Student: The target is a Mov34/MPN/PAD-1 family protein from Bacteroidota, with this sequence: MEIKVNKYTIVIHREPLEILNSFTQNSTKAPESGGIIIGKIIQGQINIIKLSVPTILDKSSRTNFERNKVSAQIILDYEFYNSNGQLTYLGEWHTHPEPFPVPSRTDLQMLKQQFKSNKIMTEFILLLIRGTKGIYLRIMDEEGFQEIKLNCSDLII

The starting design is a 65-residue minibinder: MKLEVDLPEEDLKILIKELWRMTNEKKVPVTAGSNDGGKYTITLNDKEILEAIKKLVKELKEKNQ

Modelled complex:
């Protein structure tokens, strides 16, 4: 799936879309889930190739997800090694229980911190939030942030 | 399907890596959580992966004895 956001073209591969759907909070008891976005830049296009899934060390509730930094690094190192250095960290994903999600202040603060920490590796950072009926996508760079809101019907299989 | 896991952190790192390898290769979603009592639960819907993880957990426990 190809998405254009200002100067960026984002290509979301099928597997990430399947992961987002698998963790959607479709019941009142479903916990918030999340992880890291893994991919690469191909000809100036941002390719989202994999999402990590919750690990045994992560913490979650209905409305909160706290990924473990060590477990995320284990997954990232695995993918980096097995791709001969081609797959890298692109950002963060998580689920929200509401239909059409917007990031919380905590989400935005986390993203700003990750952008500062990851600036040497890439010029941007991504945030994906899966609601029950839509997806929120944000990209942050030196100029600030660009955002797009997608309905689930806009995610053609 | 659920598996409770009670292992030291270094062994949990091994488990996380192997679980990621197997579930990512087969694209199997997994849910994991911790209890306040320091025990962890793994939930997934793949019998072969679950059995492989059970064997790994057993081997890690025997190494620590």
């Amino acid at each position: 799936m190809e998405i254009k956001v200002n100067k960026y073209t984002i290509v979301i591969h099928r597997e990430p879309l399947e992961i987002l759907n698998s963790f959607t909070q479709n019941s009142t008891k479903a916990p918030e889930s999340g992880g890291i976005i893994i991919g690469k830049i191909i000809q100036g296009q941002i390719n989202i190739i994999k999402l990590s899934v919750p690990t045994i060390l992560d913490k979650s509730s209905r409305t909160n997800f706290e990924r473990n930094k060590v477990s995320a690094q284990i997954i990232l190192d695995y993918e980096f090694y097995n791709s001969n250095g081609q797959l890298t960290y692109l950002g963060e994903w998580h689920t929200h229980p509401e239909p059409f999600p917007v990031p919380s202040r905590t989400d935005l603060q986390m993203l700003k911190q990750q952008f500062k920490s990851n600036k040497i590796m890439t010029e941007f950072i991504l945030l994906l939030i899966r609601g029950t009926k839509g997806i929120y996508l944000r990209i942050m760079d030196e100029e600030g942030f660009q955002e797009i809101k997608l309905n689930c019907s806009d995610l053609i299989i | 399907m659920k598996l409770e896991v009670d292992l030291p952190e270094e062994d949990l790192k091994i488990l996380i890596k192997e679980l990621w390898r197997m579930t990512n290769e087969k694209k199997v979603p997994v849910t994991a959580g911790s209890n306040d009592g320091g025990k962890y639960t793994i939930t997934l819907n793949d019998k072969e992966i679950l059995e492989a993880i059970k064997k790994l957990v057993k081997e890690l426990k025997e190494k620590n004895q």

Where does it sit?

Tutor: Its first helix lies across the target's T55, I56 and L57 loop and a target helix bearing V70, I74, I75 and Y78. Binder W20 packs against that helix and hydrogen-bonds to target E79, while two binder strands also meet the loop. Every structure here is computed, and every verdict on binding comes from a prediction rather than a measurement.

Student: If the first trial's K17R/P29R variant were made, would it lose grip on the target?

Tutor: No, its predicted grip tightens greatly. Binder R17 rests on target I74, as the lysine does. In the binder's loop, P29 has no lasting contact, whereas R29 lies against target E18 and I19 and forms a salt bridge with E18. The pose also shifts: binder N35 gains hydrogen bonds to the target backbone at I56, D58 and S60, while a few contacts go, including binder K27's salt bridge to target E15. The new charge pair plausibly helps, but neither mutation is tested alone. Both enter the parent sequence, the best design so far, on which each trial builds.

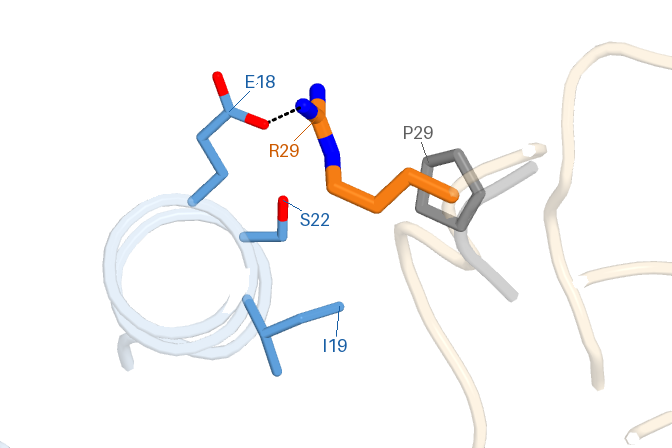
P29R near target E18, I19 and S22, with the old binder laid onto the new pose, the old side chain gray, the new one orange and target residues blue. These views use one predicted model apiece and draw its polar contacts as dashes; only those that persist from model to model count as bonds in the text.

Student: Suppose the parent sequence acquires D36S. Which direction would binding move?

Tutor: Sharply downward, the prediction says. D36, on the binder's second strand, only grazes target S60, and serine keeps no steady contact. The pose moves, and binder R29 loses its salt bridge to target E18 and its packing on I19. The aspartate may support the pose indirectly, and it stays.

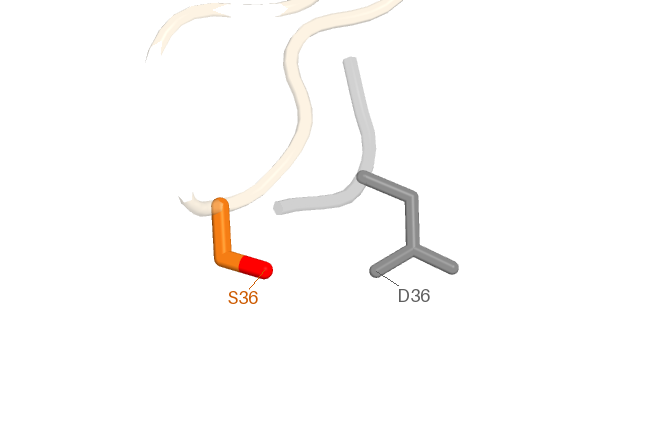
D36S, with the old binder laid onto the new pose and no target residue near enough to draw.

Student: Would leaving out I16V mean missing a better binder?

Tutor: Yes, it is predicted to bind better, so it is carried forward. In the binder helix, I16 touches target T55, I56, L57 and S71. Valine keeps these except I56, and adds I74. Still hydrophobic but one carbon smaller, it may fit more comfortably between the target's loop and helix.

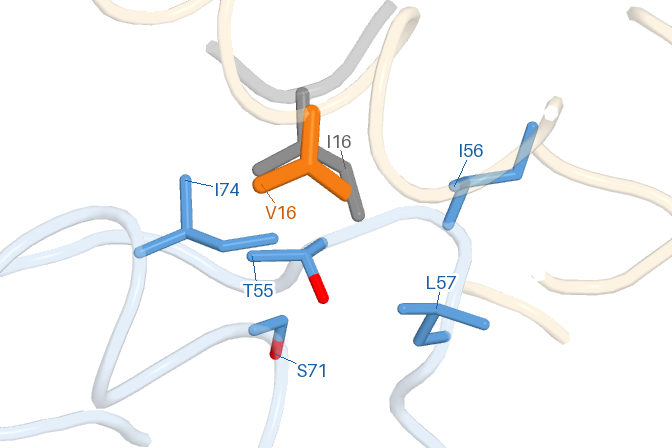
I16V among target T55, I56, L57, S71 and I74.

Student: What is the expected binding outcome of N24Q?

Tutor: Probably improved binding. In the parent sequence, helix residue N24 hydrogen-bonds to target K50. Glutamine preserves that bond and also packs against target Y78, presumably because its extra methylene reaches the ring while the amide keeps its partner. Q24 joins the parent sequence.

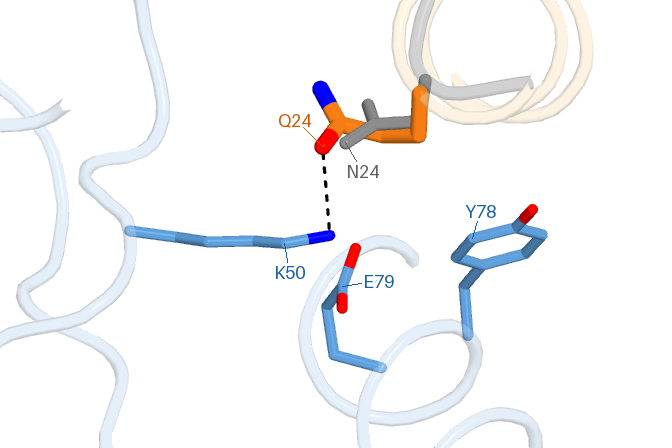
N24Q with target K50, Y78 and E79.

Student: Would a V16G variant lose its grip?

Tutor: Yes, its predicted grip loosens drastically. Binder V16 nestles among target T55, L57, S71 and I74, but with glycine the binder cannot be placed reliably, so there are no new contacts to compare. Removing the side chain probably leaves a cavity, and glycine may also destabilize the helix. Valine stays.

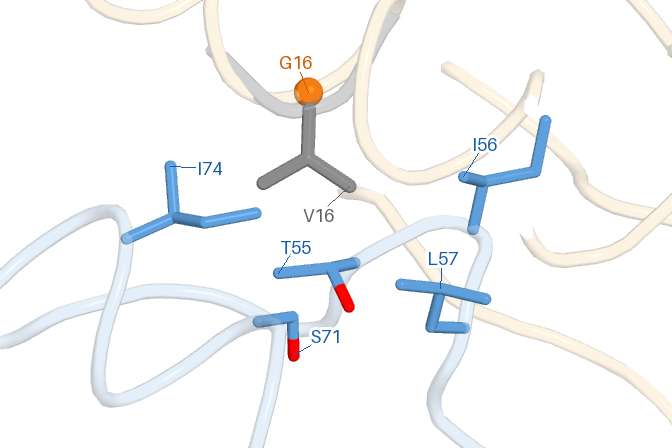
V16G laid onto the earlier design's pose, with target T55, I56, L57, S71 and I74.

Student: If the parent sequence takes on E25R, which way does binding go?

Tutor: Probably nowhere; the prediction stays about flat. Glutamate and arginine at this binder helix position both just brush target Y78, so reversing the charge creates no new interaction. The mutation is not kept.

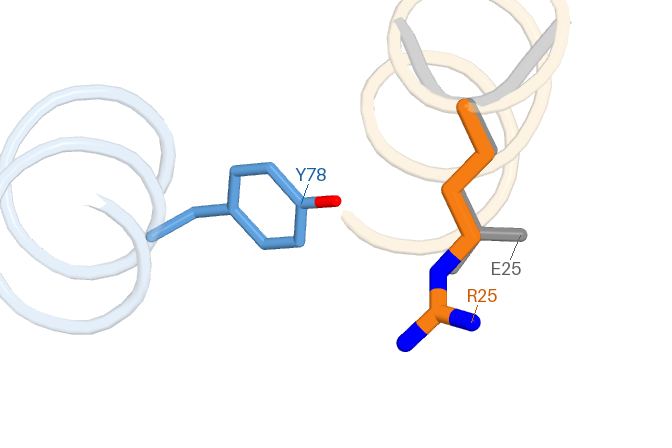
E25R beside target Y78.

Student: Would skipping L12I/L15W cost us a better binder?

Tutor: No, predicted binding declines steeply, and both are left behind. Binder L12 covers target I56 and L57, while isoleucine reaches only L57. Tryptophan at binder position 15 leans on target I56, which the leucine hardly reaches. Some contacts appear elsewhere, but binder V16 loses target L57, and binder R29 stops packing on target E18 and I19. The reshaped helix face may seat poorly, though the trial cannot assign blame to either mutation.

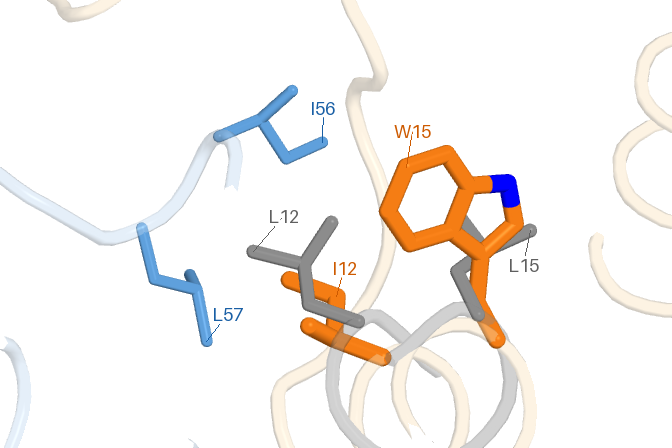
L12I/L15W against target I56 and L57.

Student: What should we expect from S34W?

Tutor: Roughly unchanged binding is predicted. On the binder's second strand, S34 contacts target P31, and tryptophan extends to target S60 as well. Neighboring binder N35 gains packing on target I56 but gives up a hydrogen bond to S60. The gains and the loss may cancel, and serine stays.

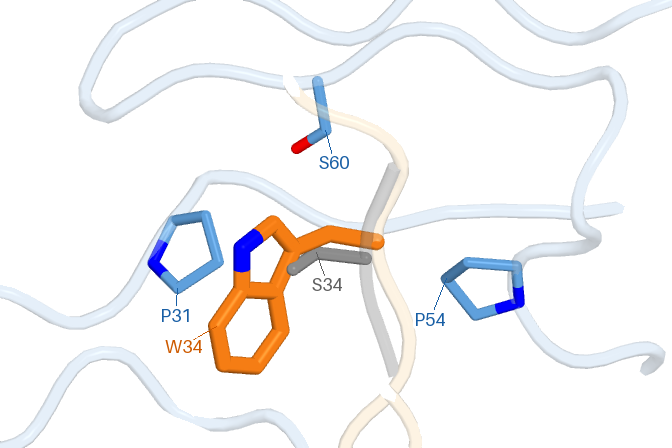
S34W with target P31, P54 and S60.

Student: If G33F/D36S were made, would its hold weaken?

Tutor: Yes, its modelled hold loosens, so neither is kept. Binder G33 only skims the target, whereas phenylalanine packs against target F23, P54 and T55. Along the same strand, however, binder S34 loses target P31, binder N35 loses its hydrogen bonds with target S60, and position 36 loses its faint touch there. Since D36S alone fares badly, we cannot conclude that the phenylalanine is harmful.

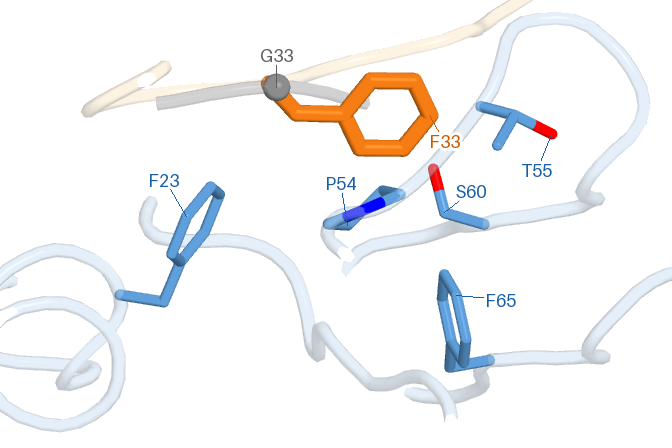
G33F among target F23, P54, T55, S60 and F65.

Student: Imagine the parent sequence with E25S. Where does binding move?

Tutor: Far downward, by the prediction. Binder position 25 loses its light contact with target Y78, and binder L15 settles onto target I56. Those small changes don't explain so large a drop. Glutamate remains.

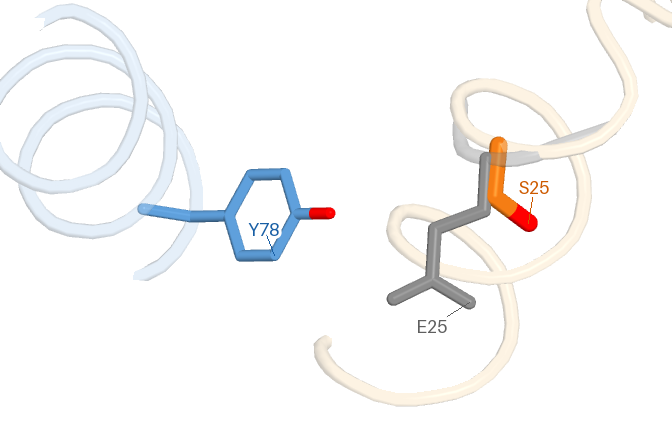
E25S near target Y78.

Student: If A32S were dropped from the panel, would we miss a better binder?

Tutor: No, it is predicted to bind about the same. Alanine and serine on the binder's second strand both sit at the fringe of target F23, and the added hydroxyl apparently finds no partner. The parent sequence is unchanged.

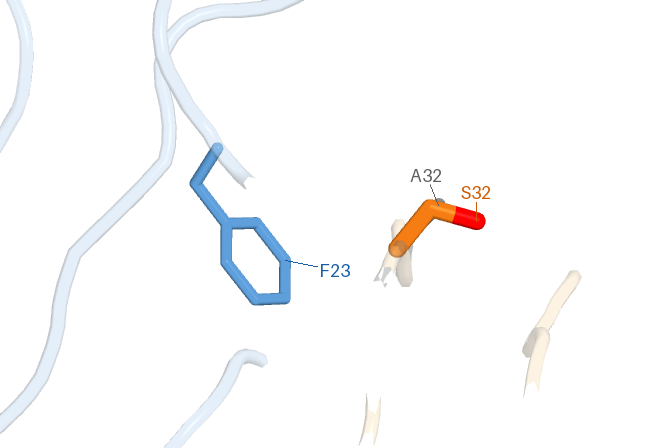
A32S beside target F23.

Student: What is the likely outcome of E25K?

Tutor: Greatly diminished binding is predicted, so it is set aside. Like glutamate, the binder's lysine scarcely meets target Y78. Positive charge alone is a poor explanation, because arginine is tolerated here, and the contacts offer no better one.

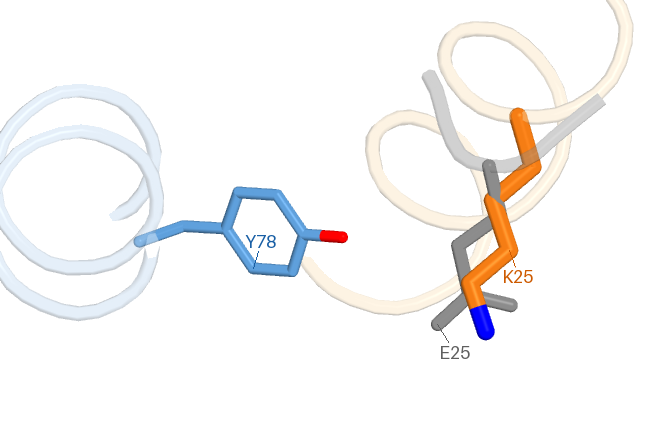
E25K next to target Y78.

Student: Would the binder lose grip with L12K?

Tutor: No, its computed grip stays about the same. Lysine lies on target I56 and L57 just as binder L12 does, probably using the hydrocarbon stretch of its side chain in place of leucine's. With no clear gain, leucine stays.

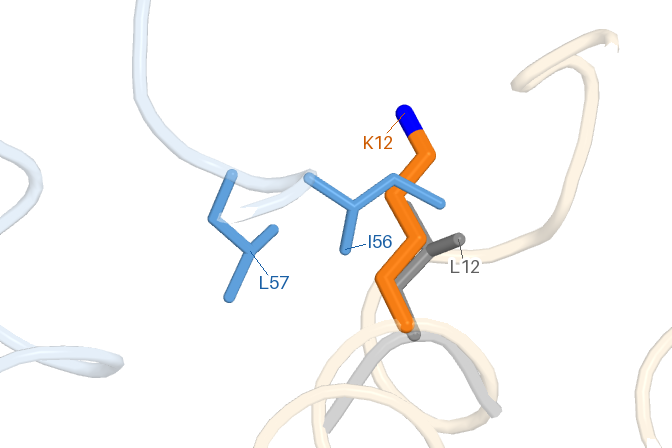
L12K against target I56 and L57.

Student: And if the parent sequence acquires R17Y/R21E, which direction does binding take?

Tutor: Neither; it is predicted to stay about level. Tyrosine at binder position 17 keeps arginine's contact with target I74 and adds Y78, while binder position 21 rests on target Y78 as either arginine or glutamate. Binder N35 also picks up target I56. These helix positions may supply packing more than charge, although opposing effects could be hidden in the pair. Neither is adopted.

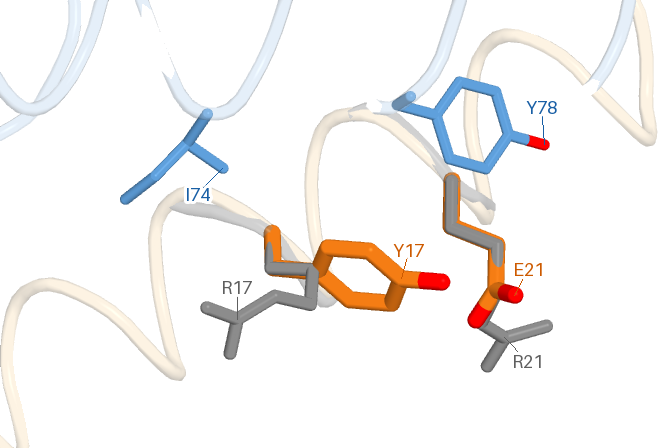
R17Y/R21E with target I74 and Y78.

Student: Would passing over K13R mean missing an improvement?

Tutor: No, predicted binding falls a long way. Both side chains pack on target V70 and I74. Elsewhere, binder L15 and V16 gain contact with target I56, but binder V5 loses it, binder N35 loses its hydrogen bond to that residue's backbone, and binder R29 leaves target I19. The bulkier guanidinium may disturb the fit despite having the same charge. Lysine stays.

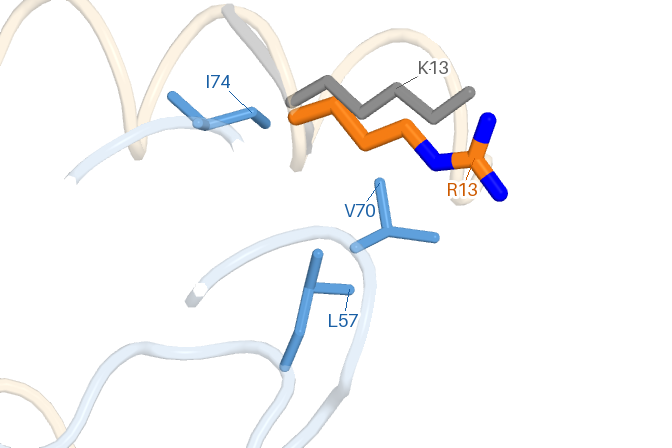
K13R with target L57, V70 and I74.

Student: What outcome is expected for E25I/D36N?

Tutor: Probably unchanged binding. Binder positions 25 and 36 still only graze target Y78 and S60, respectively, and binder N35 adds packing on target I56. Asparagine resembles aspartate in shape and may preserve something serine cannot, though it is not tested alone. The pair is not carried forward.

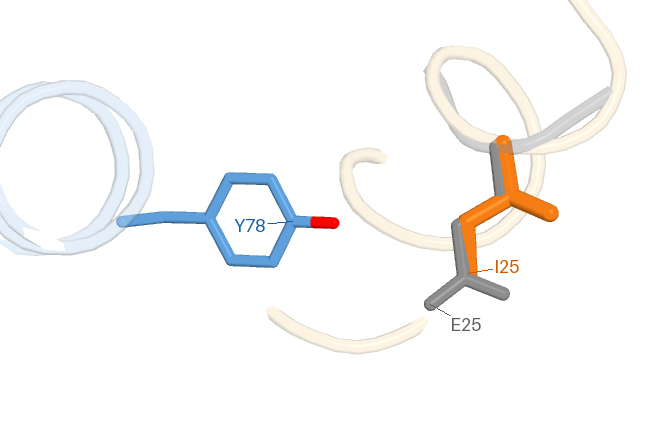
E25I beside target Y78.

Student: If Y40F were made, would its grip slacken?

Tutor: No, the predicted grip is much the same. On the binder's third strand, Y40 packs against target T55 and I56 and hydrogen-bonds to the backbone of target P54. Phenylalanine keeps the packing without that bond, and binder N35 gains contact with target I56. The hydroxyl seems dispensable, but tyrosine stays.

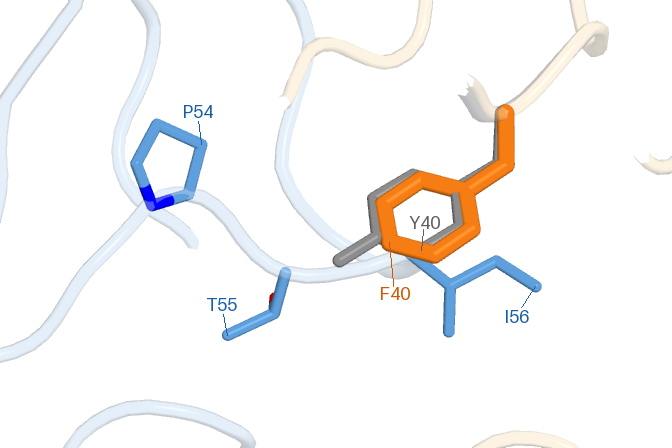
Y40F with target P54, T55 and I56.

Student: Which design comes out best overall?

Tutor: The one carrying I16V/K17R/N24Q/P29R, which has a confidently modelled interface and is predicted to bind far better than the start: MKLEVDLPEEDLKILVRELWRMTQEKKVRVTAGSNDGGKYTITLNDKEILEAIKKLVKELKEKNQ

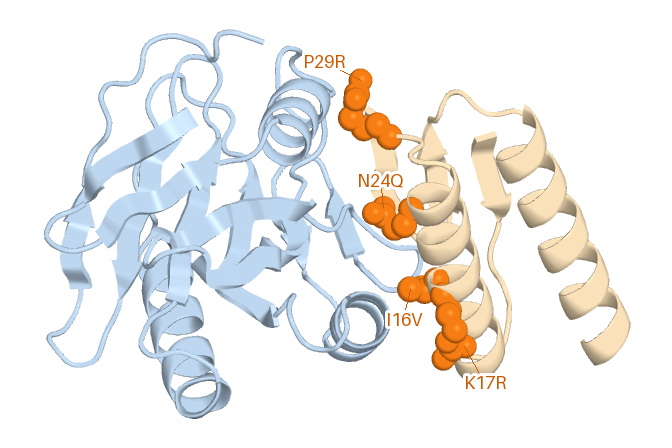
The whole final complex, with the target pale blue, the binder pale orange and side chains that differ from the start as orange spheres.

Student: So what does this target want from a binder?

Tutor: The predictions favor a helix fitted closely to the target's T55 to L57 loop and its V70 to E79 helical surface. On the binder, that means a compact hydrophobic valine at 16, lysine at 13, and glutamine at 24 to reach target K50 and Y78. Leucine or lysine serves at 12, while 17 and 21 tolerate a joint change that preserves packing. Binder W20 makes broad contacts, though no trial varies it.

Beyond the helix, they favor designs in which binder R29 pairs with target E18, binder N35 hydrogen-bonds along the target backbone, and an aromatic ring at binder position 40 covers target T55 and I56. They disfavor glycine at 16, arginine at 13, the L12I/L15W pair, serine at 36, and serine or lysine at 25. Those last two positions hardly touch the target, so a sparse contact is no guarantee that a residue can be changed freely.